Interviewer: The target is a DUF2249 domain-containing protein from an Ignavibacteriota bacterium: MAINKITFDHRLNQGDYEAEKIFNTYKKINEGDEIALLTKSDPKKLYYKLFSKTRGSFHWVPLKEGPNEWKVIIEKSLTI

The starting minibinder is: MEEEELSEKEFAARLLKNPDFLRRLARTRRRLGSDPRFRRYYARLGSLSSEEAVEFVRFLMEWDPD

Predicted starting complex, target first:
């Protein structure tokens, strides 16, 4: 099976994150697929929202942790 | 809504056991290390009651808003 990667670049839209769009995309992707998120600030609010909505069914892989740019991979995994 | 949500106690318990979250918390300590509310819970992280875990998670979620 092919693993898909979808990128959300919010570096220019710092005050206007779209957690709902990311969650809707997360619902559509397959196990093992990845979402790349690029921001200019720590995306901790998104992490908490996704954890609540998905019951922690994802893996959060920080690739860059500031101070001027954050890059995170959100990997979908199965939960029961 | 879309799914059944976890109880607040279950949410806090899962979050505080999640390895990805714990790594974030260790990094957050560098930014929050002088905040007395954070230090109070973090010093006892492994021994929080269910009620304390809920209070700590609420603090973390609310403290990091912009």
């Amino acid at each position: 099976m092919a693993i898909n990667k979808i990128t959300f670049d919010h570096r220019l839209n710092q005050g206007d994150y779209e957690a709902e769009k990311i969650f809707n995309t997360y619902k559509k992707i397959n196990e093992g697929d990845e979402i790349a998120l690029l921001t200019k600030s720590d995306p901790k609010k998104l992490y908490y929202k996704l954890f609540s909505k998905t019951r922690g069914s994802f893996h959060w892989v920080p690739l860059k942790e500031g101070p001027n740019e954050w890059k995170v991979i959100i990997e979908k995994s199965l939960t029961i | 809504m879309e799914e059944e949500e976890l109880s607040e106690k279950e949410f806090a318990a899962r979050l505080l056991k999640n390895p990805d979250f714990l790594r974030r918390l260790a990094r957050t300590r560098r930014r929050l290390g002088s905040d007395p509310r954070f230090r109070r819970y973090y010093a006892r992280l492994g021994s929080l009651s269910s009620e304390e875990a809920v209070e700590f998670v609420r603090f973390l979620m609310e403290w990091d808003p912009d």

Where do they meet?

Designer: Binder F11, L15, F21 and M61 cover a helical patch formed by target Y47, Y48, F51 and S52. Polar binder residues reach the surrounding D42, K44, R55, H59, W60 and E65. All structures and binding effects here are computed, and however plausible, none is measured.

Interviewer: With that design as the baseline, what do F21V and R27K do?

Designer: The candidate ranks lower. In binder helix 2, F21 packs against target Y47 and R27 forms a salt bridge with target E65. Valine may be too short to replace the ring, but the new pose is uncertain.

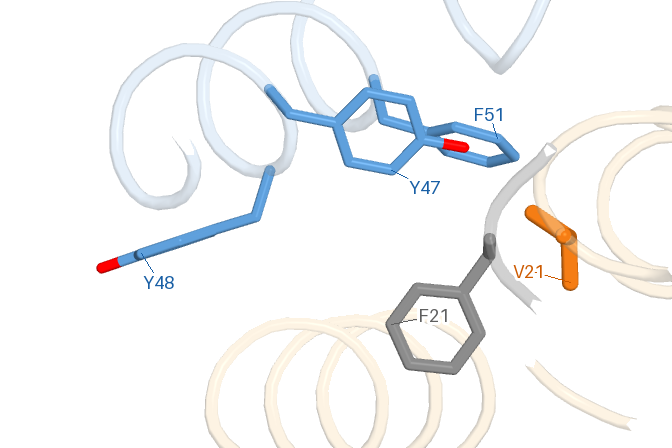
F21V beside target Y47, Y48 and F51, with the old side chain gray, the new orange and target residues blue. Throughout, dashed lines are the polar contacts of just the one model drawn; some don't hold up in repeat predictions, and the text doesn't count them.

Interviewer: And R27G with D64E?

Designer: The rank holds about steady, so the baseline stays. G27 gives up the bridge to target E65, while loop residue 64 goes from pairing with target K44 to grazing it. Neither bridge appears essential.

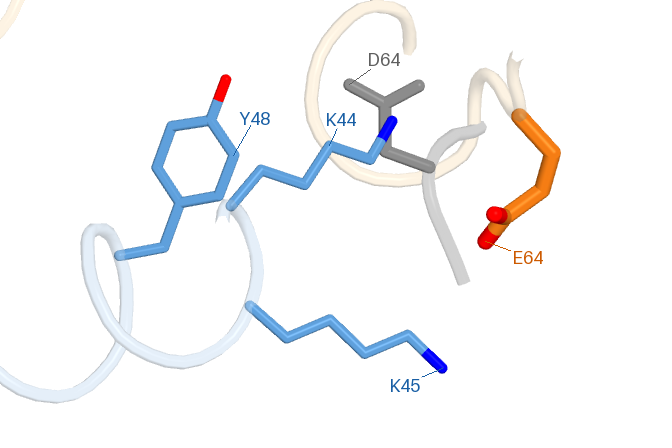
D64E with target K44, K45 and Y48.

Interviewer: What about L6F, F11M, F21R and R27W?

Designer: The modelled interface deteriorates, leaving no reliable pose. The edits affect loop residue L6 against target R55, helix 1's F11 against target F51 and S52, and both helix 2 contacts just discussed. Charge at 21 might suit the aromatic patch poorly.

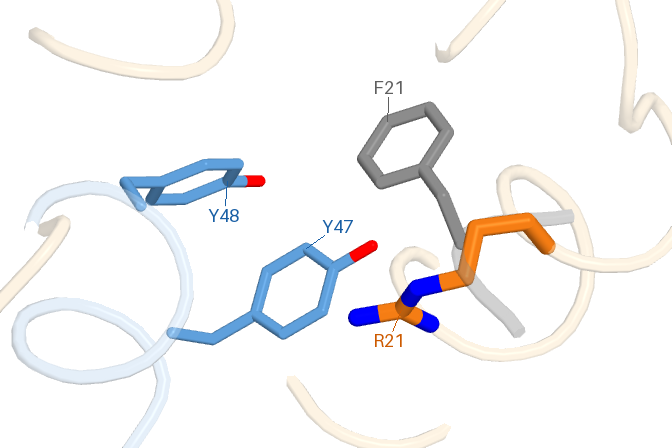
F21R overlaid on the baseline pose, near target Y47 and Y48.

Interviewer: Suppose D20N comes with F21L?

Designer: That ranks lower, and its placement is unclear. Helix 2's D20 hydrogen-bonds to target H59 and the W60 backbone. Asparagine removes its charge and leucine removes the neighbouring ring; either could matter.

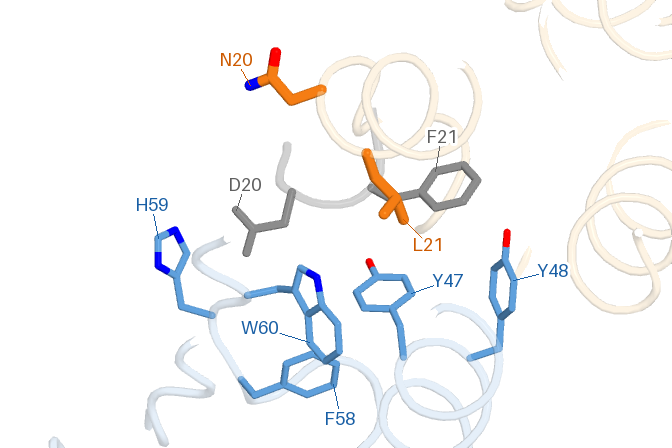
F21L and D20N overlaid on the baseline pose, near target Y47, H59 and W60.

Interviewer: How do L15Y and F21I fare?

Designer: They rank lower. Helix 1's L15 nestles among target Y47, Y48 and F51, where tyrosine may be too bulky, and isoleucine offers Y47 no flat face. Without a dependable pose, these remain inferences.

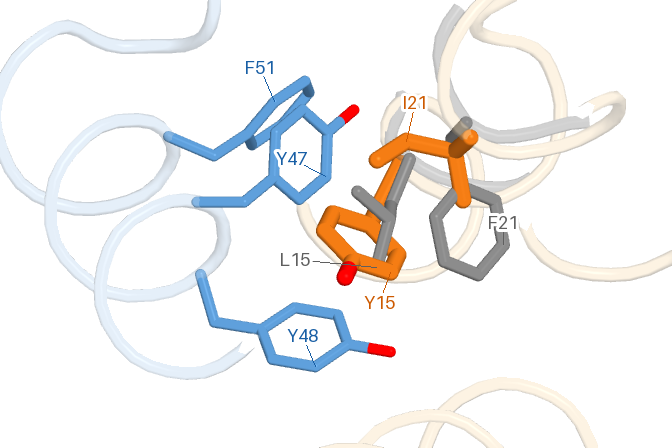
L15Y and F21I overlaid on the baseline pose, with target Y47, Y48 and F51.

Interviewer: What happens with R24A and M61S?

Designer: The modelled interface deteriorates. Helix 2's R24 bridges to target D42, and helix 4's M61 rests on target Y48. Small replacements probably cannot reach either partner, though their positions are unresolved.

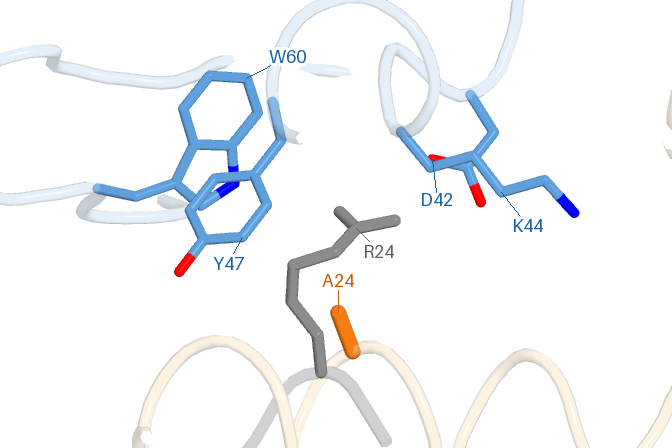
R24A near target D42, K44, Y47 and W60.

Interviewer: And E5L with R24E?

Designer: This pair ranks lower, with no trustworthy pose. Loop residue E5 has no stable target contact in the baseline. Glutamate at 24 would face target D42 with a like charge, a possible source of repulsion.

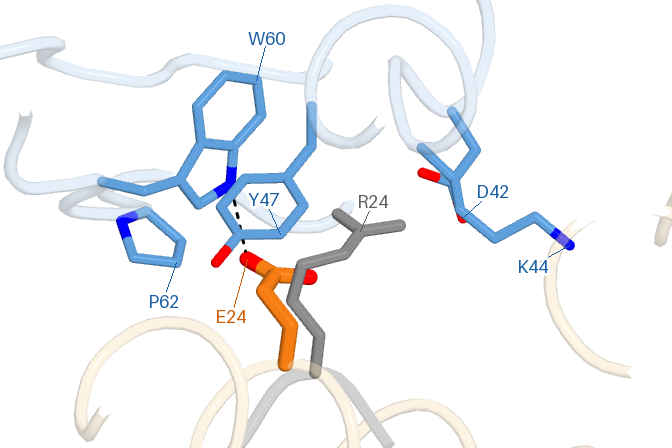
R24E near target D42, K44 and W60.

Interviewer: Take E4D, L6F, F11Y and R31E.

Designer: Together they rank lower. Loop residue E4 holds target R55 through a backbone hydrogen bond, while helix 2's R31 has no lasting partner. Enlarging L6 and F11 might crowd the surface around target F51 and R55, but the pose is too doubtful to tell.

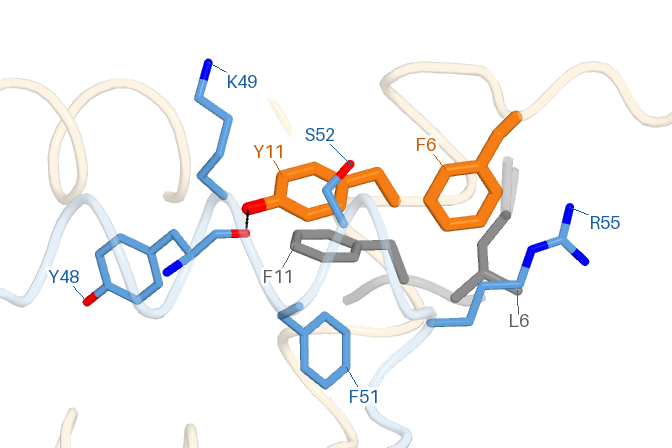
F11Y and L6F beside target F51, S52 and R55.

Interviewer: What of E3Y, N18D, R24Y and D64K?

Designer: The rank is essentially unchanged, and the baseline stands. In the loops, E3 brushes target K53 and N18 lies against target F51. The charges pairing with target D42 and K44 are replaced too. No clear pose emerges to explain the tolerance.

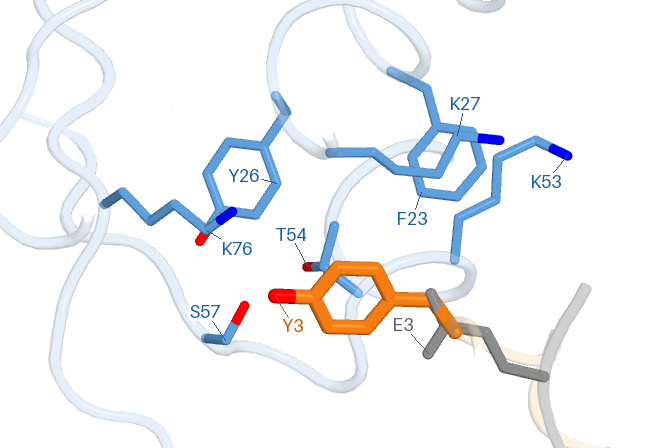
E3Y near target F23, Y26, K53 and T54.

Interviewer: How about D64A and P65G?

Designer: The candidate ranks lower, its pose unsettled. Alanine cannot bridge to target K44, although weakening that bridge is tolerated with D64E. Binder P65 has no regular target contact, but glycine might loosen this terminal loop.

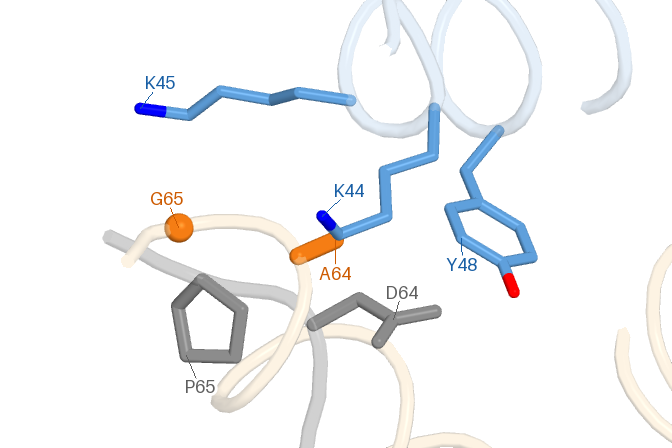
D64A and P65G near target K44, K45 and Y48.

Interviewer: And E4Y with L6Q?

Designer: The modelled interface deteriorates. Both original residues meet target R55, E4 through a backbone bond and L6 through packing. Glutamine might cover arginine's hydrocarbon stem less well than leucine, though the new contacts cannot be established.

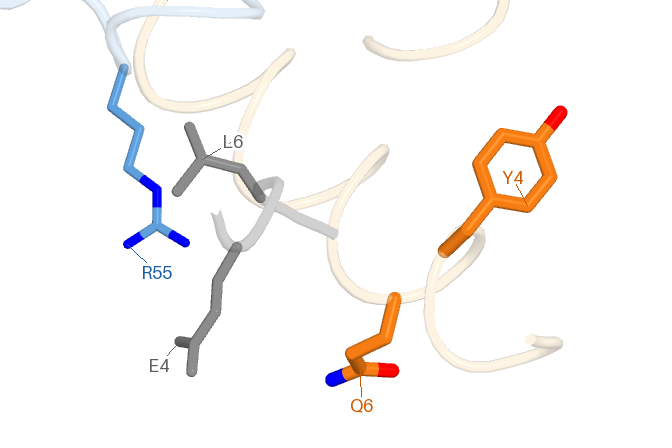
L6Q and E4Y overlaid on the baseline pose, beside target R55.

Interviewer: What do L15H and F21M give?

Designer: They rank lower, without a credible pose. Histidine brings polarity to leucine's seat among target Y47, Y48 and F51, and flexible methionine replaces a rigid ring. The aromatic patch may prefer the original shapes.

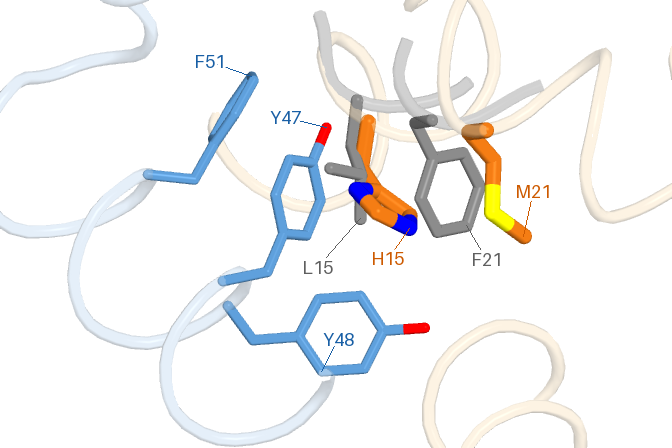
L15H and F21M with target Y47, Y48 and F51.

Interviewer: What about F11T and R24Y?

Designer: This candidate ranks far higher and becomes the baseline. Where F11 meets target F51 and S52, T11 meets Y48 and S52. Y24 exchanges the salt bridge for a hydrogen bond to target D42 and packs against K44. Binder E5 gains a hydrogen bond and packing with S52, and L6 reaches F51, although L15 leaves Y47. The smaller threonine may let the loop settle closer, but neither edit appears alone, and R24Y brings no gain with its earlier companions.

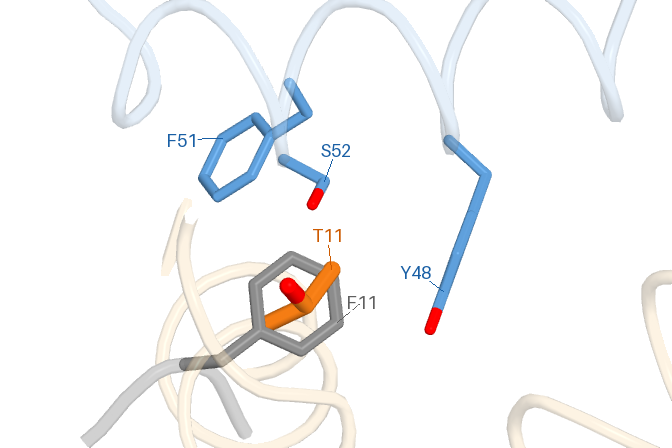
F11T against target Y48, F51 and S52.

Interviewer: From there, E4R and D20Q?

Designer: The pair ranks far lower. R4 turns a glancing contact into a backbone bond with target R55. Q20 keeps the bond to target W60 but swaps the H59 hydrogen bond for one to the F58 backbone. Binder L15 regains Y47, yet F21 loses its backbone bond to Y47, Y24 its packing on K44, and R31 a bridge to D42. The longer glutamine may displace helix 2.

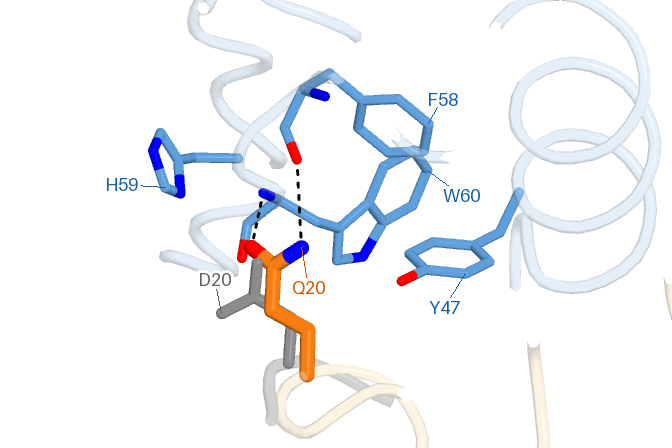
D20Q with target Y47, F58, H59 and W60.

Interviewer: And E3F with T28R?

Designer: The modelled interface improves, making this the baseline. E3 only skims target R55, and F3 skims K53 as well. In helix 2, R28 just reaches target D42 and W70, where threonine has no steady contact, while binder R31 loses its D42 bridge. Such faint contacts hardly explain the gain.

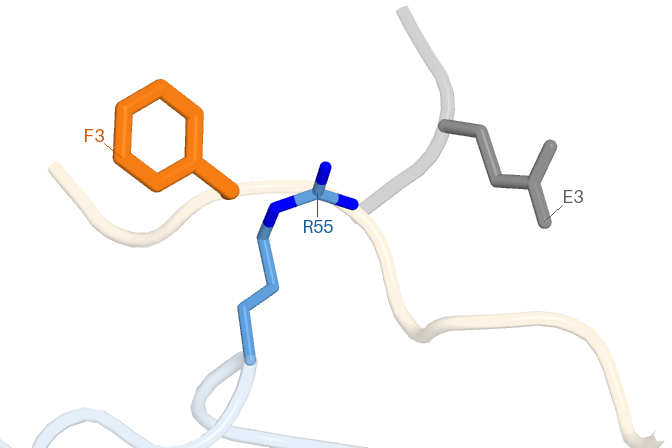
E3F beside target R55, with the old binder overlaid on the new pose.

Interviewer: What comes of R14E and F21Y?

Designer: They rank lower. Helix 1's E14 keeps the packing on target F51 and removes a like-charge approach to R55, while Y21 retains its contacts with target Y47. However, binder N18 loses a hydrogen bond to Y47, D20 its packing on W60, and E62 a bridge to K45, while R28 nears the positive K44. The cost may lie in these indirect shifts.

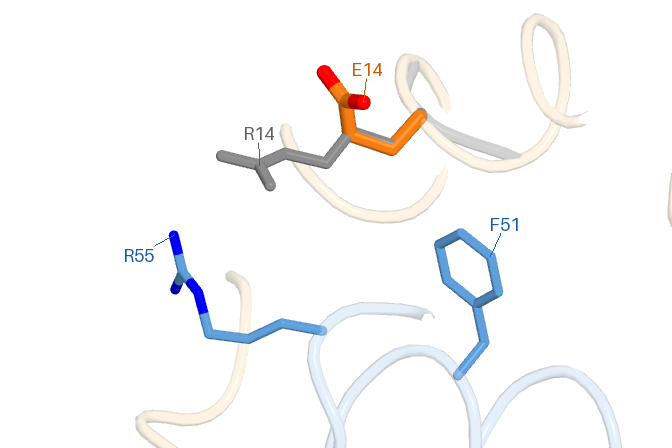
R14E beside target F51 and R55.

Interviewer: And M1S, A13E, K17R and F38L?

Designer: The candidate ranks higher and is carried forward. These positions, at the N-terminus and in helices 1 and 3, have no sustained target contact before or after. Elsewhere, binder L6 gains backbone bonding with target S52, and R28 bridges to target E65. The edits may act through the binder's own shape.

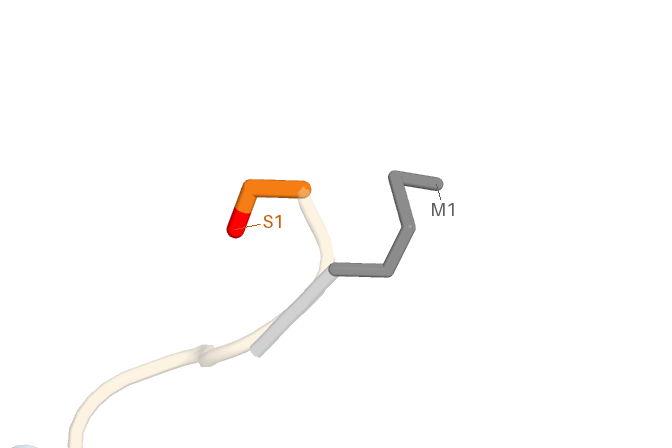
M1S with the old binder overlaid on the new pose, and no target residue close enough to draw.

Interviewer: Which design is best overall?

Designer: That one, which ranks far higher than the start and has a confidently predicted interface. It carries M1S, E3F, F11T, A13E, K17R, R24Y, T28R and F38L: SEFEELSEKETAERLLRNPDFLRYLARRRRRLGSDPRLRRYYARLGSLSSEEAVEFVRFLMEWDPD

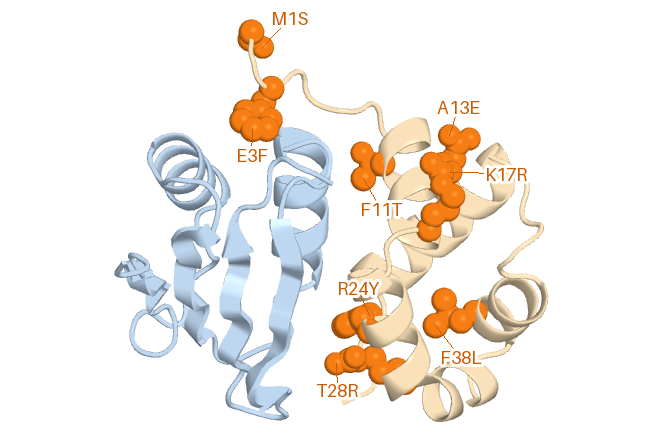
The final complex, with the target pale blue, the binder pale orange and changed side chains as orange spheres.

Interviewer: So what does this target want?

Designer: The predictions favor hydrophobic cover for target Y47, Y48 and F51, supplied by binder L6, L15, F21, V57 and M61. They favor small, polar T11, hydrogen-bonded to target S52, together with Y24, whose hydroxyl and ring suit target D42 and K44. Short, acidic D20 bonds to the target W60 backbone.

At the edges, binder F3 now packs against target F23, Y26 and T54. Complementary charges pair binder E5 with target K49 and K53, E62 with K45, and R27 and R28 with E65.

The predictions argue against replacing L6, L15, D20 or F21, or putting alanine or glutamate at 24. Every candidate that does so ranks lower, though always with other edits sharing the responsibility.